An aspartate on one of the target's helices sits at the centre of this site, where the light chain of the starting antibody Fv meets it with both backbone and side chains. The target is a HEAT repeat domain-containing protein from Bacilli, possibly a single domain of it. Nothing here has been tested at the bench: structures and outcomes alike are computed.

Target sequence: MKQFETALPEQYETLKKQANYTSSWRERLDAVEKLSAYQHDKIIDLLLNRMQHDTVYKVQVAAYEALVALGEDVEKPSPARFDIIKGTDKIFLRVKKSLPKDHTVADFADKLKRMRLDVFDAYEGDKGVQFMNWLEERWAKL

Starting design: VH: QVQLQESGPGLVAPSQSLSITCTVSGFSLTNLGVNWVRQPPGKGLEWLGMIRNNGGTSYNSALKSRLSISKDNSKSQVFLKMNSLHTDDTARYYCARGRNGFLAYWGQGTTLTVSS VL: DIVLTQSPASLSASVGETVTITCRASGNIDDYFAWYQQKQGKSPQLLVYYASNLKDGVPSRFSGSGSGTQYSLKINSLQPDDFGSYYCQHRYEGIRTFGGGTKLEIK

Here is the predicted structure of the unmutated complex.
């Protein structure tokens, strides 16, 4: 059994904010990995929340693996079957309407990033290397 | 098959100590923790505490001064000890195991009566 | 510590009716929240975890909802097997607290 720290880390409040930072899944993943060293009730609660509710599957899986190592009997989450963000079509339509009619998908992606970094970041994390292909297909249907 | 079974003394005098044993099967105490919950007659549920795979414990703050949870991994047993019993400690005592952060597997419970 | 106030304390209903049980937290619990059912003489059973996830084997006529400080359990089309007591629970920041319970009785 791996040895864990049982005391709350001094930087707990900073790590908690990082784990909940909606605009960067990479920052949330980093926080999850750091939190995994601590067998403390508050840390376990944060990890449970990321495993169940994070918009990015990679972060969910990292939280799941940390919880298993910490002795929690958890079920591995399944990837989302639907949009990871409620109202994605409305958000995308709003972005499209803010651009000239002859804009490109690259223009759309840049504007989405400026208007809704949280949405851009989440879908970039969820779709990975297929993000731009997925975005183009979705954009074409708007 | 995950199973938990409580056994205890049934009847204890006030001011004495309680010891209840939870015997588990279908999982290892070196991998997973166990929780204790009680229910006074006709009343609701009260979480008492838990012991983790590594032996770390957490307790209900209102009862912490009187509670001790320990285990013997090789015997698949978890022990609840409570000191300085009052008649208000009369309850059905359950052990339970978590799943997805909440208590999915419960023993049948054992009744403790605290009476002179 | 965050307190759960569960309502109603008791409720009478007929088979086929739809009922809603509520649970209010004294502070935000970020969906670290569950519902349990306890039939008379039996151990509690988990119904809903993380506010809205049904445990495997729980009929779809049960549904959990809510967020923050307000949570509800809805039971559509009550069946005879649904009568008993219902408890909410949070585990926010390691503290596990149950609500006072709702006794659901047949009318």
């Amino acid at each position: 059994m791996k040895q864990f720290e049982t005391a709350l880390p001094e930087q707990y409040e900073t790590l908690k904010k990082q784990a909940n930072y909606t605009s960067s899944w990479r920052e949330r993943l980093d926080a999850v990995e750091k939190l995994s060293a601590y067998q403390h009730d508050k840390i376990i609660d944060l990890l449970l929340n990321r495993m169940q509710h994070d918009t990015v599957y990679k972060v969910q899986v990292a939280a799941y693996e940390a919880l298993v190592a910490l002795g929690e009997d958890v079920e591995k989450p399944s990837p989302a079957r639907f949009d990871i963000i409620k109202g994605t079509d409305k958000i995308f339509l709003r972005v499209k309407k803010s651009l000239p009619k002859d804009h490109t998908v690259a223009d759309f992606a840049d504007k989405l990033k400026r208007m809704r970094l949280d949405v851009f970041d989440a879908y970039e994390g969820d779709k990975g290397v297929q993000f731009m292909n997925w975005l183009e297909e979705r954009w074409a249907k708007l | 098959q995950v199973q938990l079974q409580e056994s205890g003394p049934g009847l204890v005098a006030p001011s004495q100590s309680l010891s209840i044993t939870c015997t588990v099967s279908g999982f290892s105490l070196t991998n997973l923790g166990v929780n204790w919950v009680r229910q006074p007659p006709g009343k609701g549920l009260e979480w008492l505490g838990m012991i983790r795979n590594n032996g770390g414990t957490s307790y209900n703050s209102a009862l912490k001064s009187r509670l001790s949870i320990s285990k013997d991994n090789s015997k698949s047993q978890v022990f609840l000890k409570m000191n300085s019993l009052h008649t208000d400690d009369t309850a059905r005592y359950y052990c339970a195991r978590g799943r997805n952060g909440f208590l999915a597997y419960w023993g049948q419970g054992t009744t403790l009566t605290v009476s002179s | 510590d965050i307190v759960l106030t569960q309502s109603p304390a008791s409720l009478s209903a007929s088979v086929g009716e739809t009922v809603t049980i509520t649970c209010r937290a004294s502070g935000n619990i970020d969906d670290y929240f569950a519902w349990y059912q306890q039939k008379q003489g039996k151990s509690p059973q988990l119904l809903v975890y993380y506010a809205s996830n049904l445990k495997d084997g729980v009929p779809s006529r049960f549904s959990g909802s809510g967020s923050g400080t307000q949570y509800s359990l809805k039971i559509n089309s009550l069946q005879p097997d649904d009568f008993g007591s219902y408890y909410c629970q949070h585990r926010y920041e390691g503290i596990r607290t149950f609500g006072g319970g709702t006794k659901l009785e047949i009318k």

Binder residues carry H: or L: for the heavy or light chain and are numbered sequentially along each, while target residues have no prefix. The central aspartate is Asp45, salt-bridged to L:Arg91. The light chain also covers nearby Lys42, Leu48, Asn49 and Gln52, and the heavy chain holds Gln39, Asp41 and an acidic loop containing Glu72, Asp73 and Glu75. Each candidate is built on and compared with the incumbent, the best design so far.

The first candidate has aspartate in place of L:Glu93, in CDR-L3, and is predicted to outperform the incumbent. The glutamate forms a salt bridge with Lys16, rests against Lys42 and hydrogen-bonds to Asp45 through its backbone. Aspartate gives up that backbone bond in this model but keeps the rest, adding a salt bridge to Lys42 and a hydrogen bond to Tyr12. The shorter side chain probably positions its charge better between the lysines. Elsewhere, L:Arg96 gains a salt bridge to Asp45, L:Arg91 packs against Leu48 and L:Asp31 against His53. This candidate becomes the incumbent.

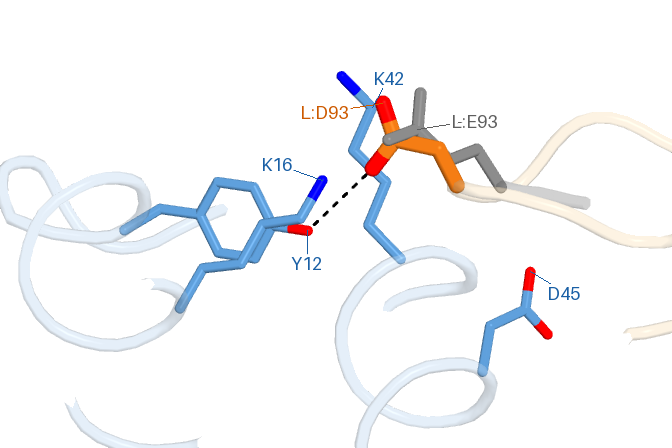
Aspartate (orange) in place of L:Glu93 (gray), with the target's Tyr12, Lys16, Lys42 and Asp45 in blue. Each close-up shows one of several predicted models, with close polar atoms joined by dashes; only those that persist from model to model count as bonds in the text.

Modelling aspartate in place of L:Arg96, also in CDR-L3, suggests much poorer binding. The arginine forms salt bridges with Asp41 and Asp45, whereas the candidate yields no reliable complex. Removing the positive partner of these carboxylates is the likely cause, and adding another acid may compound it.

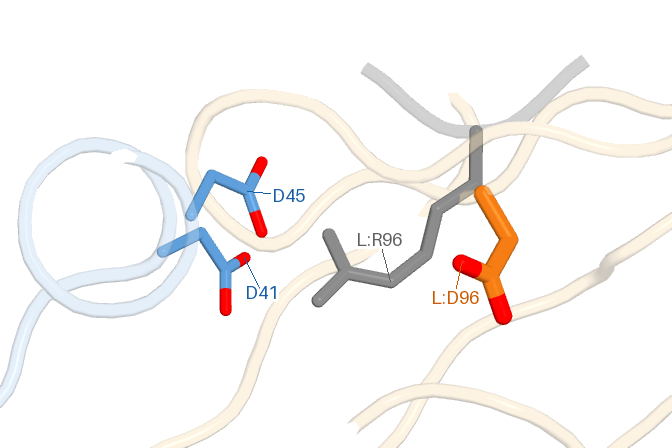
Aspartate in place of L:Arg96, overlaid on the earlier design's pose beside Asp41 and Asp45.

Lysine in place of L:Gly94 makes the predicted interaction far weaker. This CDR-L3 glycine hydrogen-bonds to Asp45 through its backbone, and with lysine the model cannot place the antibody convincingly. A positive charge might seem to suit the neighbouring acids, so the problem is more plausibly space or loop shape.

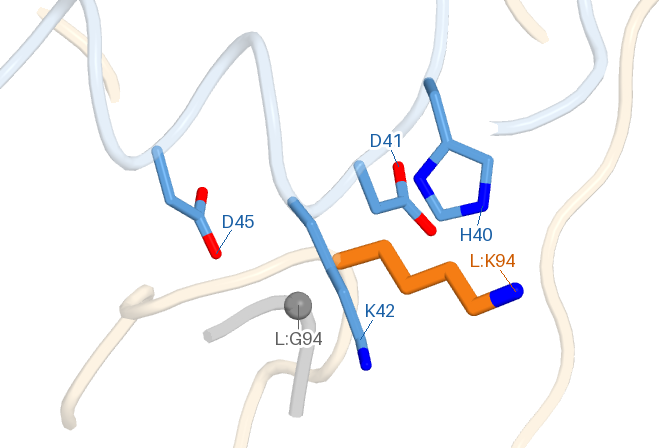
Lysine in place of L:Gly94, overlaid on the earlier design's pose near His40, Asp41, Lys42 and Asp45.

The candidate with alanine in place of L:Asn53 shows essentially unchanged binding in the model. This CDR-L2 asparagine only grazes Gln52 in the incumbent, and alanine makes no lasting contact. L:Tyr32 gains packing and a hydrogen bond at Leu48, and the L:Asp93 backbone reaches Asp45, while the L:Asp30 backbone releases Asn49. The position appears peripheral, and the incumbent stays.

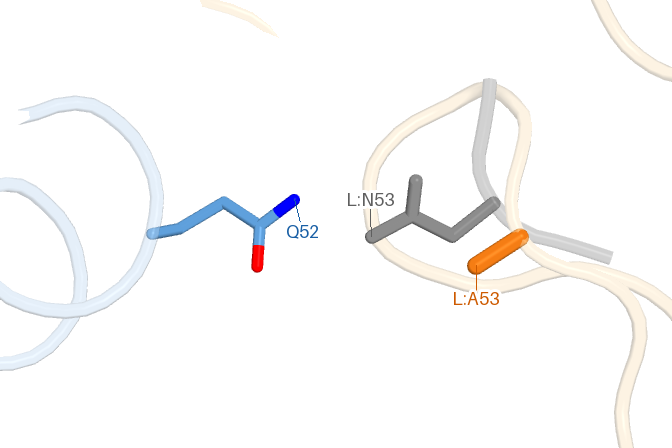
Alanine in place of L:Asn53, shown with Gln52.

With arginine in place of L:Tyr50, in CDR-L2, the design is expected to underperform the incumbent. The tyrosine lies against Leu48 and Gln52, but arginine keeps only Gln52. L:Arg91 also leaves Leu48, H:Arg99 stops packing on Asp73 and L:Asp30 loses its bond to Asn49, against a new hydrogen bond from L:Asp31 to His53. An aromatic ring probably covers the leucine better than a flexible, charged side chain can.

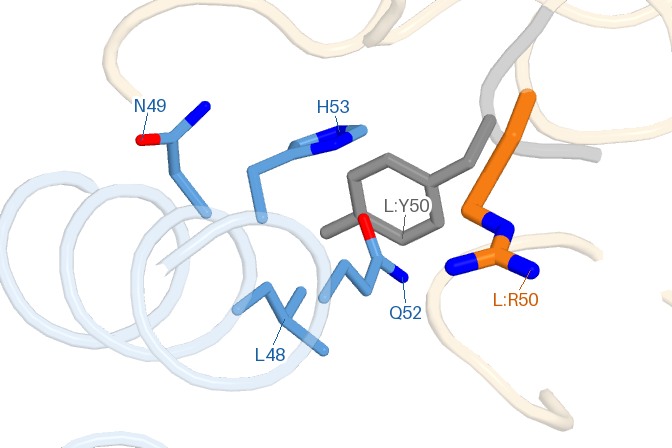
Arginine in place of L:Tyr50, with Leu48, Asn49, Gln52 and His53.

Evaluating serine in place of L:Arg96 points to much poorer binding. Serine is too short and lacks the charge to reproduce the salt bridges to Asp41 and Asp45, and no dependable pose emerges. Since a neutral residue fares badly too, losing the arginine seems sufficient to explain the aspartate result, even without repulsion.

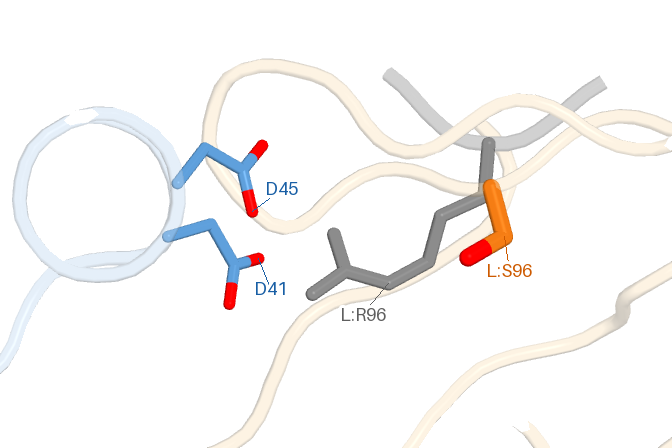
Serine in place of L:Arg96, superimposed on the earlier design's pose with Asp41 and Asp45.

Relative to the incumbent, tyrosine in place of L:Gly94 leaves the computed interaction far weaker. Where glycine brings its backbone up to Asp45, the candidate has no well-defined binding arrangement. Tyrosine and lysine share little besides size, which suggests crowding or a disturbed turn.

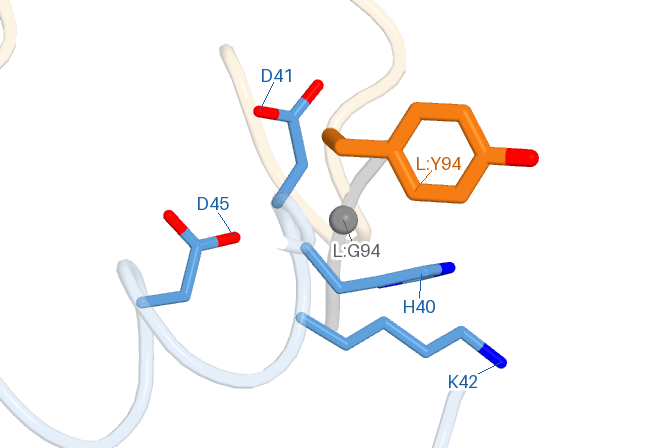
Tyrosine in place of L:Gly94, with His40, Asp41, Lys42 and Asp45.

The variant with glutamate in place of H:Leu32, in CDR-H1, shows much poorer predicted binding. Leucine packs against Asp73, and the glutamate version does not dock with any confidence. The substitution likely replaces a comfortable nonpolar contact with repulsion from the acidic loop.

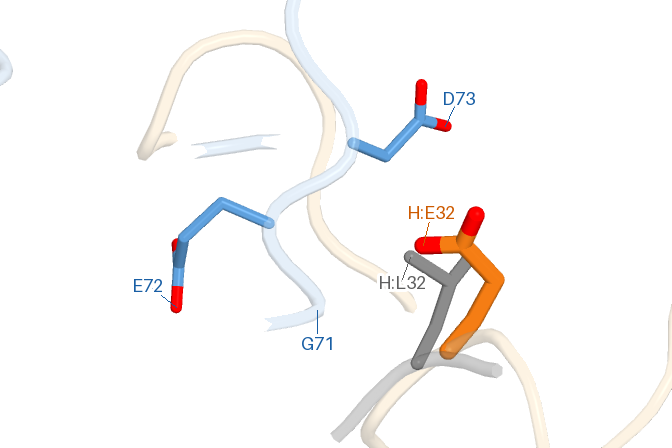
Glutamate in place of H:Leu32, beside Gly71, Glu72 and Asp73.

A candidate with leucine in place of H:Asn100, in CDR-H3, is predicted to fall far short of the incumbent. The asparagine pairs backbone to backbone with Asp73, and its side chain hydrogen-bonds to the backbone of Glu75. No trustworthy complex is found with leucine, which is similar in size but has no polar group to make that side-chain bond.

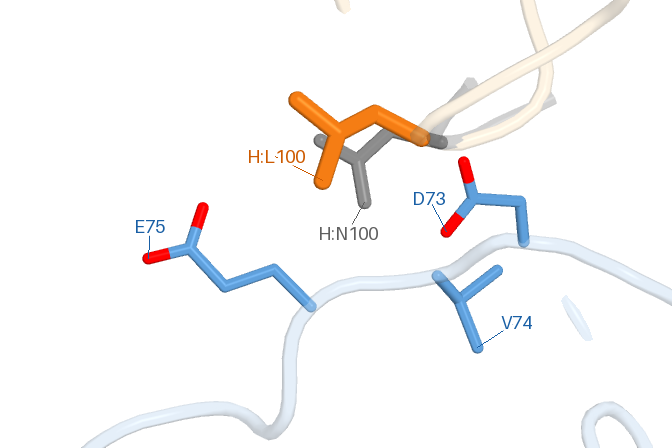
Leucine in place of H:Asn100, overlaid on the earlier design's pose with Asp73, Val74 and Glu75.

Modelling arginine in place of L:Gly94 indicates much poorer binding. The glycine's backbone bond to Asp45 gives way to a complex too uncertain to interpret. Arginine pairs well with this aspartate from other positions in CDR-L3, so the obstacle here is probably geometric.

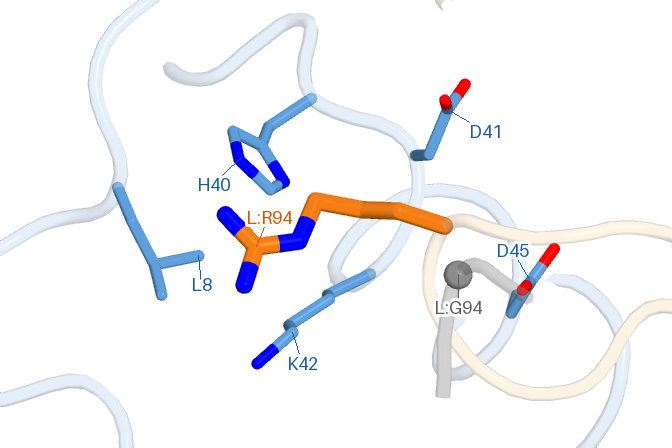
Arginine in place of L:Gly94, laid over the earlier design's pose near His40, Asp41, Lys42 and Asp45.

Tyrosine in place of H:Gly98, in CDR-H3, makes the predicted interaction stronger. Glycine just brushes Asp73, and tyrosine just brushes Glu72 and Asp73, while L:Tyr50 gains a hydrogen bond to the backbone of Asn49. Such light contacts do not really explain the gain. Replacing a flexible glycine may steady the loop, though that is conjecture. This candidate becomes the incumbent, carrying both L:Asp93 and H:Tyr98.

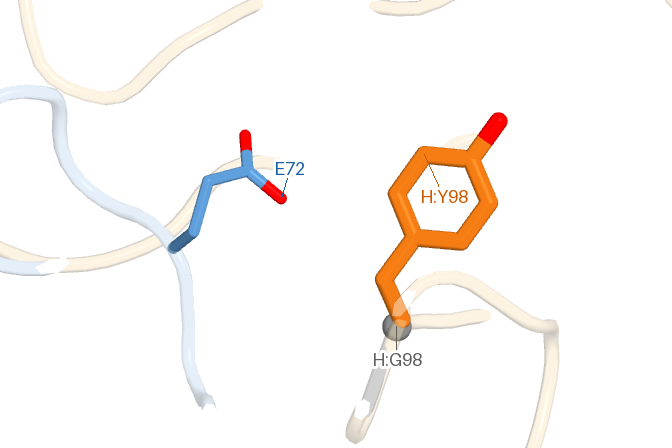
Tyrosine in place of H:Gly98, shown with Glu72.

The candidate with aspartate in place of H:Asn100 shows about the same modelled binding. Aspartate preserves both the backbone pairing with Asp73 and the hydrogen bond to the Glu75 backbone, although its charge now lies close to that glutamate's. L:Tyr50 loses its bonds to the Leu48 and Asn49 backbones and its packing on His53, at no evident net cost. A short hydrogen-bonding side chain seems to matter more here than neutrality. The incumbent is retained.

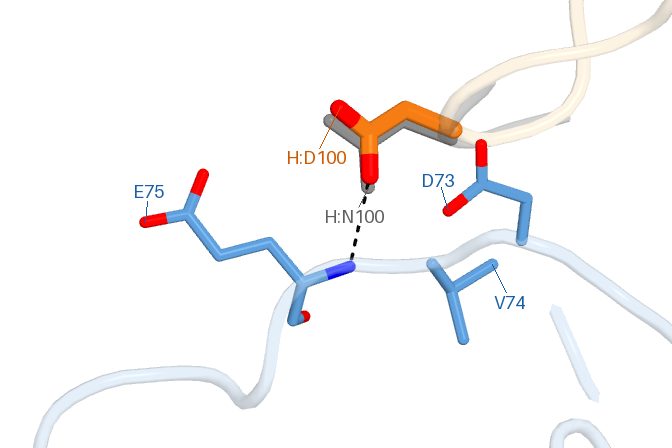
Aspartate in place of H:Asn100, with Asp73, Val74 and Glu75.

Tyrosine in place of L:Gly94, now alongside H:Tyr98, is predicted to underperform the incumbent by a wide margin. This time there is a pose to inspect: the ring lies against His40, Asp41 and Lys42, but the backbone bond to Asp45 is gone. L:Arg91 and L:Tyr50 lose contacts with Leu48, as does L:Asp30 with Asn49. Accommodating the ring appears to unseat the light chain from the helix.

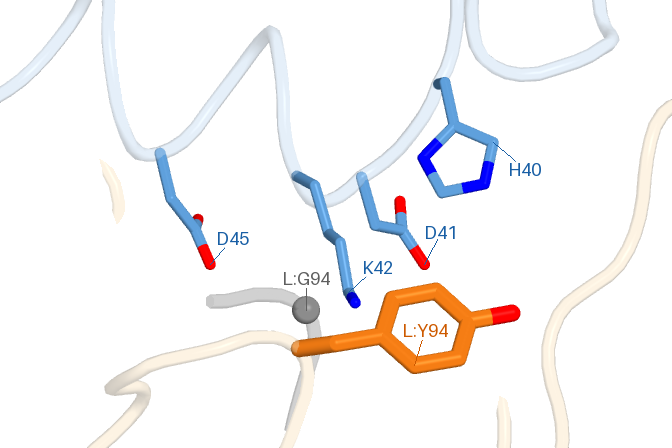
Tyrosine in place of L:Gly94, near His40, Asp41, Lys42 and Asp45.

Evaluating leucine in place of H:Asn100 on this incumbent suggests much poorer binding. Leucine keeps the backbone pairing with Asp73 and packs against Val74 and Glu75, but forfeits the hydrogen bond to the Glu75 backbone. L:Asp30 and L:Tyr50 also lose hydrogen bonds to the helix. The aspartate candidate tolerates similar losses at L:Tyr50, so the missing bond to Glu75 is the likelier cause.

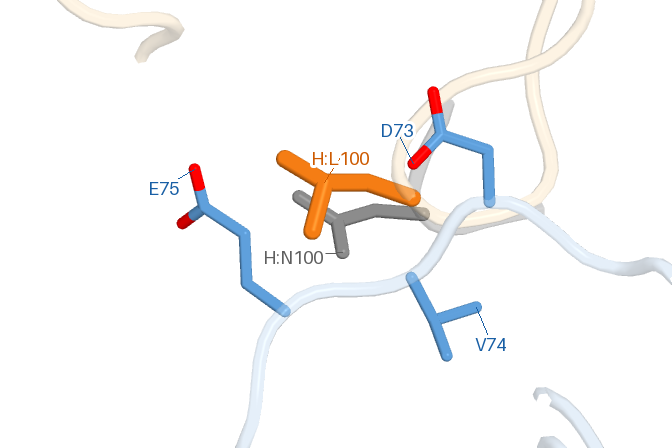
Leucine in place of H:Asn100, beside Asp73, Val74 and Glu75.

Against the incumbent, aspartate in place of L:Tyr92 makes the computed interaction weaker. This CDR-L3 tyrosine has only glancing contact with Lys16 and Asp45, and the replacement puts a negative charge near Asp45. L:Asp30 and L:Tyr50 lose their bonds to Asn49, and L:Arg91 comes off Leu48. An acid suits the adjacent L:Asp93, which faces lysines, but here it probably meets repulsion.

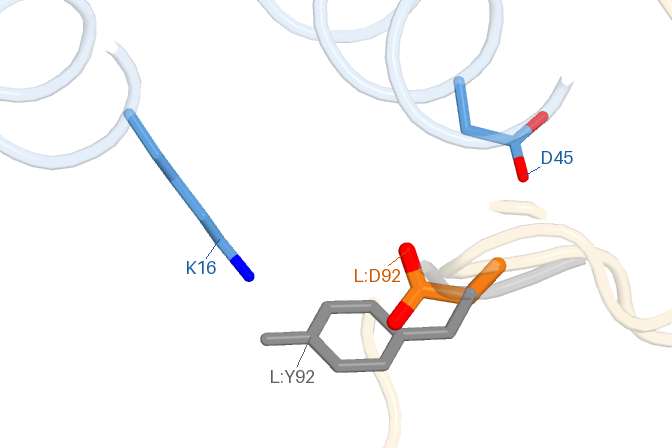
Aspartate in place of L:Tyr92, with Lys16 and Asp45.

The variant combining H:Tyr98 with glutamate in place of H:Leu32 shows much poorer predicted binding. Packing against Glu72 and Asp73 is exchanged for a like charge next to Asp73. H:Arg52 picks up a salt bridge to Glu72, and L:Tyr32 abandons Asp45 and Asn49 for Leu48. Changes across both chains suggest that the whole Fv shifts in response to the repulsion.

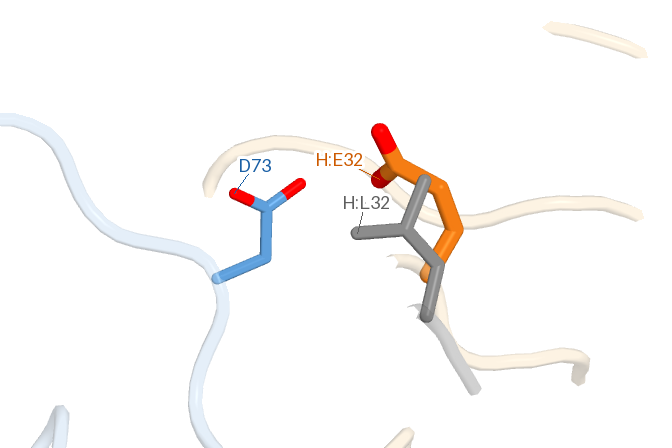
Glutamate in place of H:Leu32 near Asp73, with the old binder laid onto the new pose.

With serine in place of L:Gly94, the design is expected to fall well below the incumbent. Serine keeps the backbone bond to Asp45 and even adds a hydrogen bond to the Lys42 backbone, while L:Tyr50 loses its bonds to Leu48 and Asn49 and L:Arg91 its packing on Leu48. The local contacts do not account for so large a drop. Taken with lysine, arginine and tyrosine, the result suggests that this position needs either glycine's lack of a side chain or a backbone conformation that only glycine adopts easily.

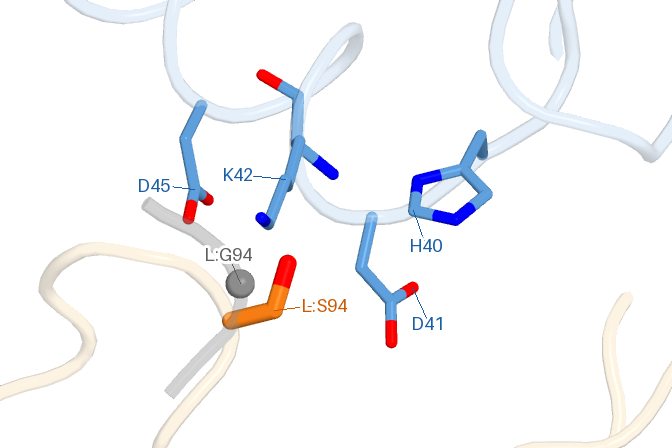
Serine in place of L:Gly94, with His40, Asp41, Lys42 and Asp45.

The best design overall has aspartate in place of L:Glu93 and tyrosine in place of H:Gly98. It is predicted to bind far better than the starting design, with moderate confidence in the modelled interface.

Final design: VH: QVQLQESGPGLVAPSQSLSITCTVSGFSLTNLGVNWVRQPPGKGLEWLGMIRNNGGTSYNSALKSRLSISKDNSKSQVFLKMNSLHTDDTARYYCARYRNGFLAYWGQGTTLTVSS VL: DIVLTQSPASLSASVGETVTITCRASGNIDDYFAWYQQKQGKSPQLLVYYASNLKDGVPSRFSGSGSGTQYSLKINSLQPDDFGSYYCQHRYDGIRTFGGGTKLEIK

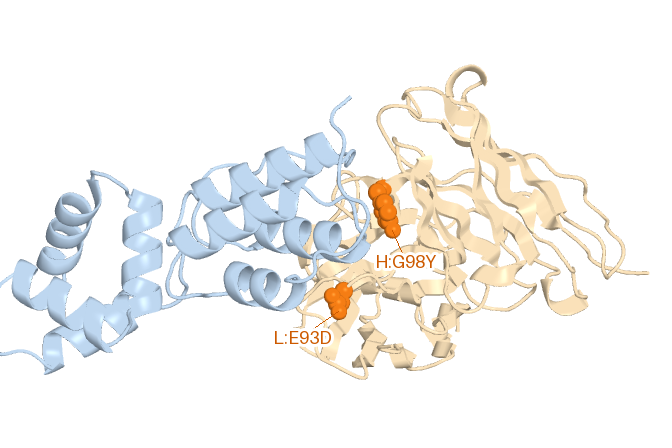
The whole final complex, with the target in pale blue, the binder in pale orange and the side chains that differ from the start as orange spheres.

On the helical side of the site, the predictions favor a positive side chain reaching Asp41 and Asp45, supplied by L:Arg96, and glycine at L:94 with its backbone against Asp45. They favor a short acid at L:93 for Tyr12, Lys16 and Lys42, and tyrosine over arginine at L:50 to cover Leu48 and Gln52. L:53 tolerates alanine.

At the acidic loop, they favor leucine over glutamate at H:32, asparagine or aspartate at H:100 to bond with the Glu75 backbone, and tyrosine over glycine at H:98, for reasons that remain unclear. The salt bridges from L:Arg91, H:Arg52 and H:Arg97 and the heavy chain's hydrogen bonds to Gln39 appear in both the starting and final models, but no substitution tests them.

The changes the predictions disfavor are removing L:Arg96, adding even a small side chain at L:94, trading the hydrogen bond at H:100 for nonpolar packing, and placing an acid at L:92 or H:32, where it faces Asp45 or Asp73.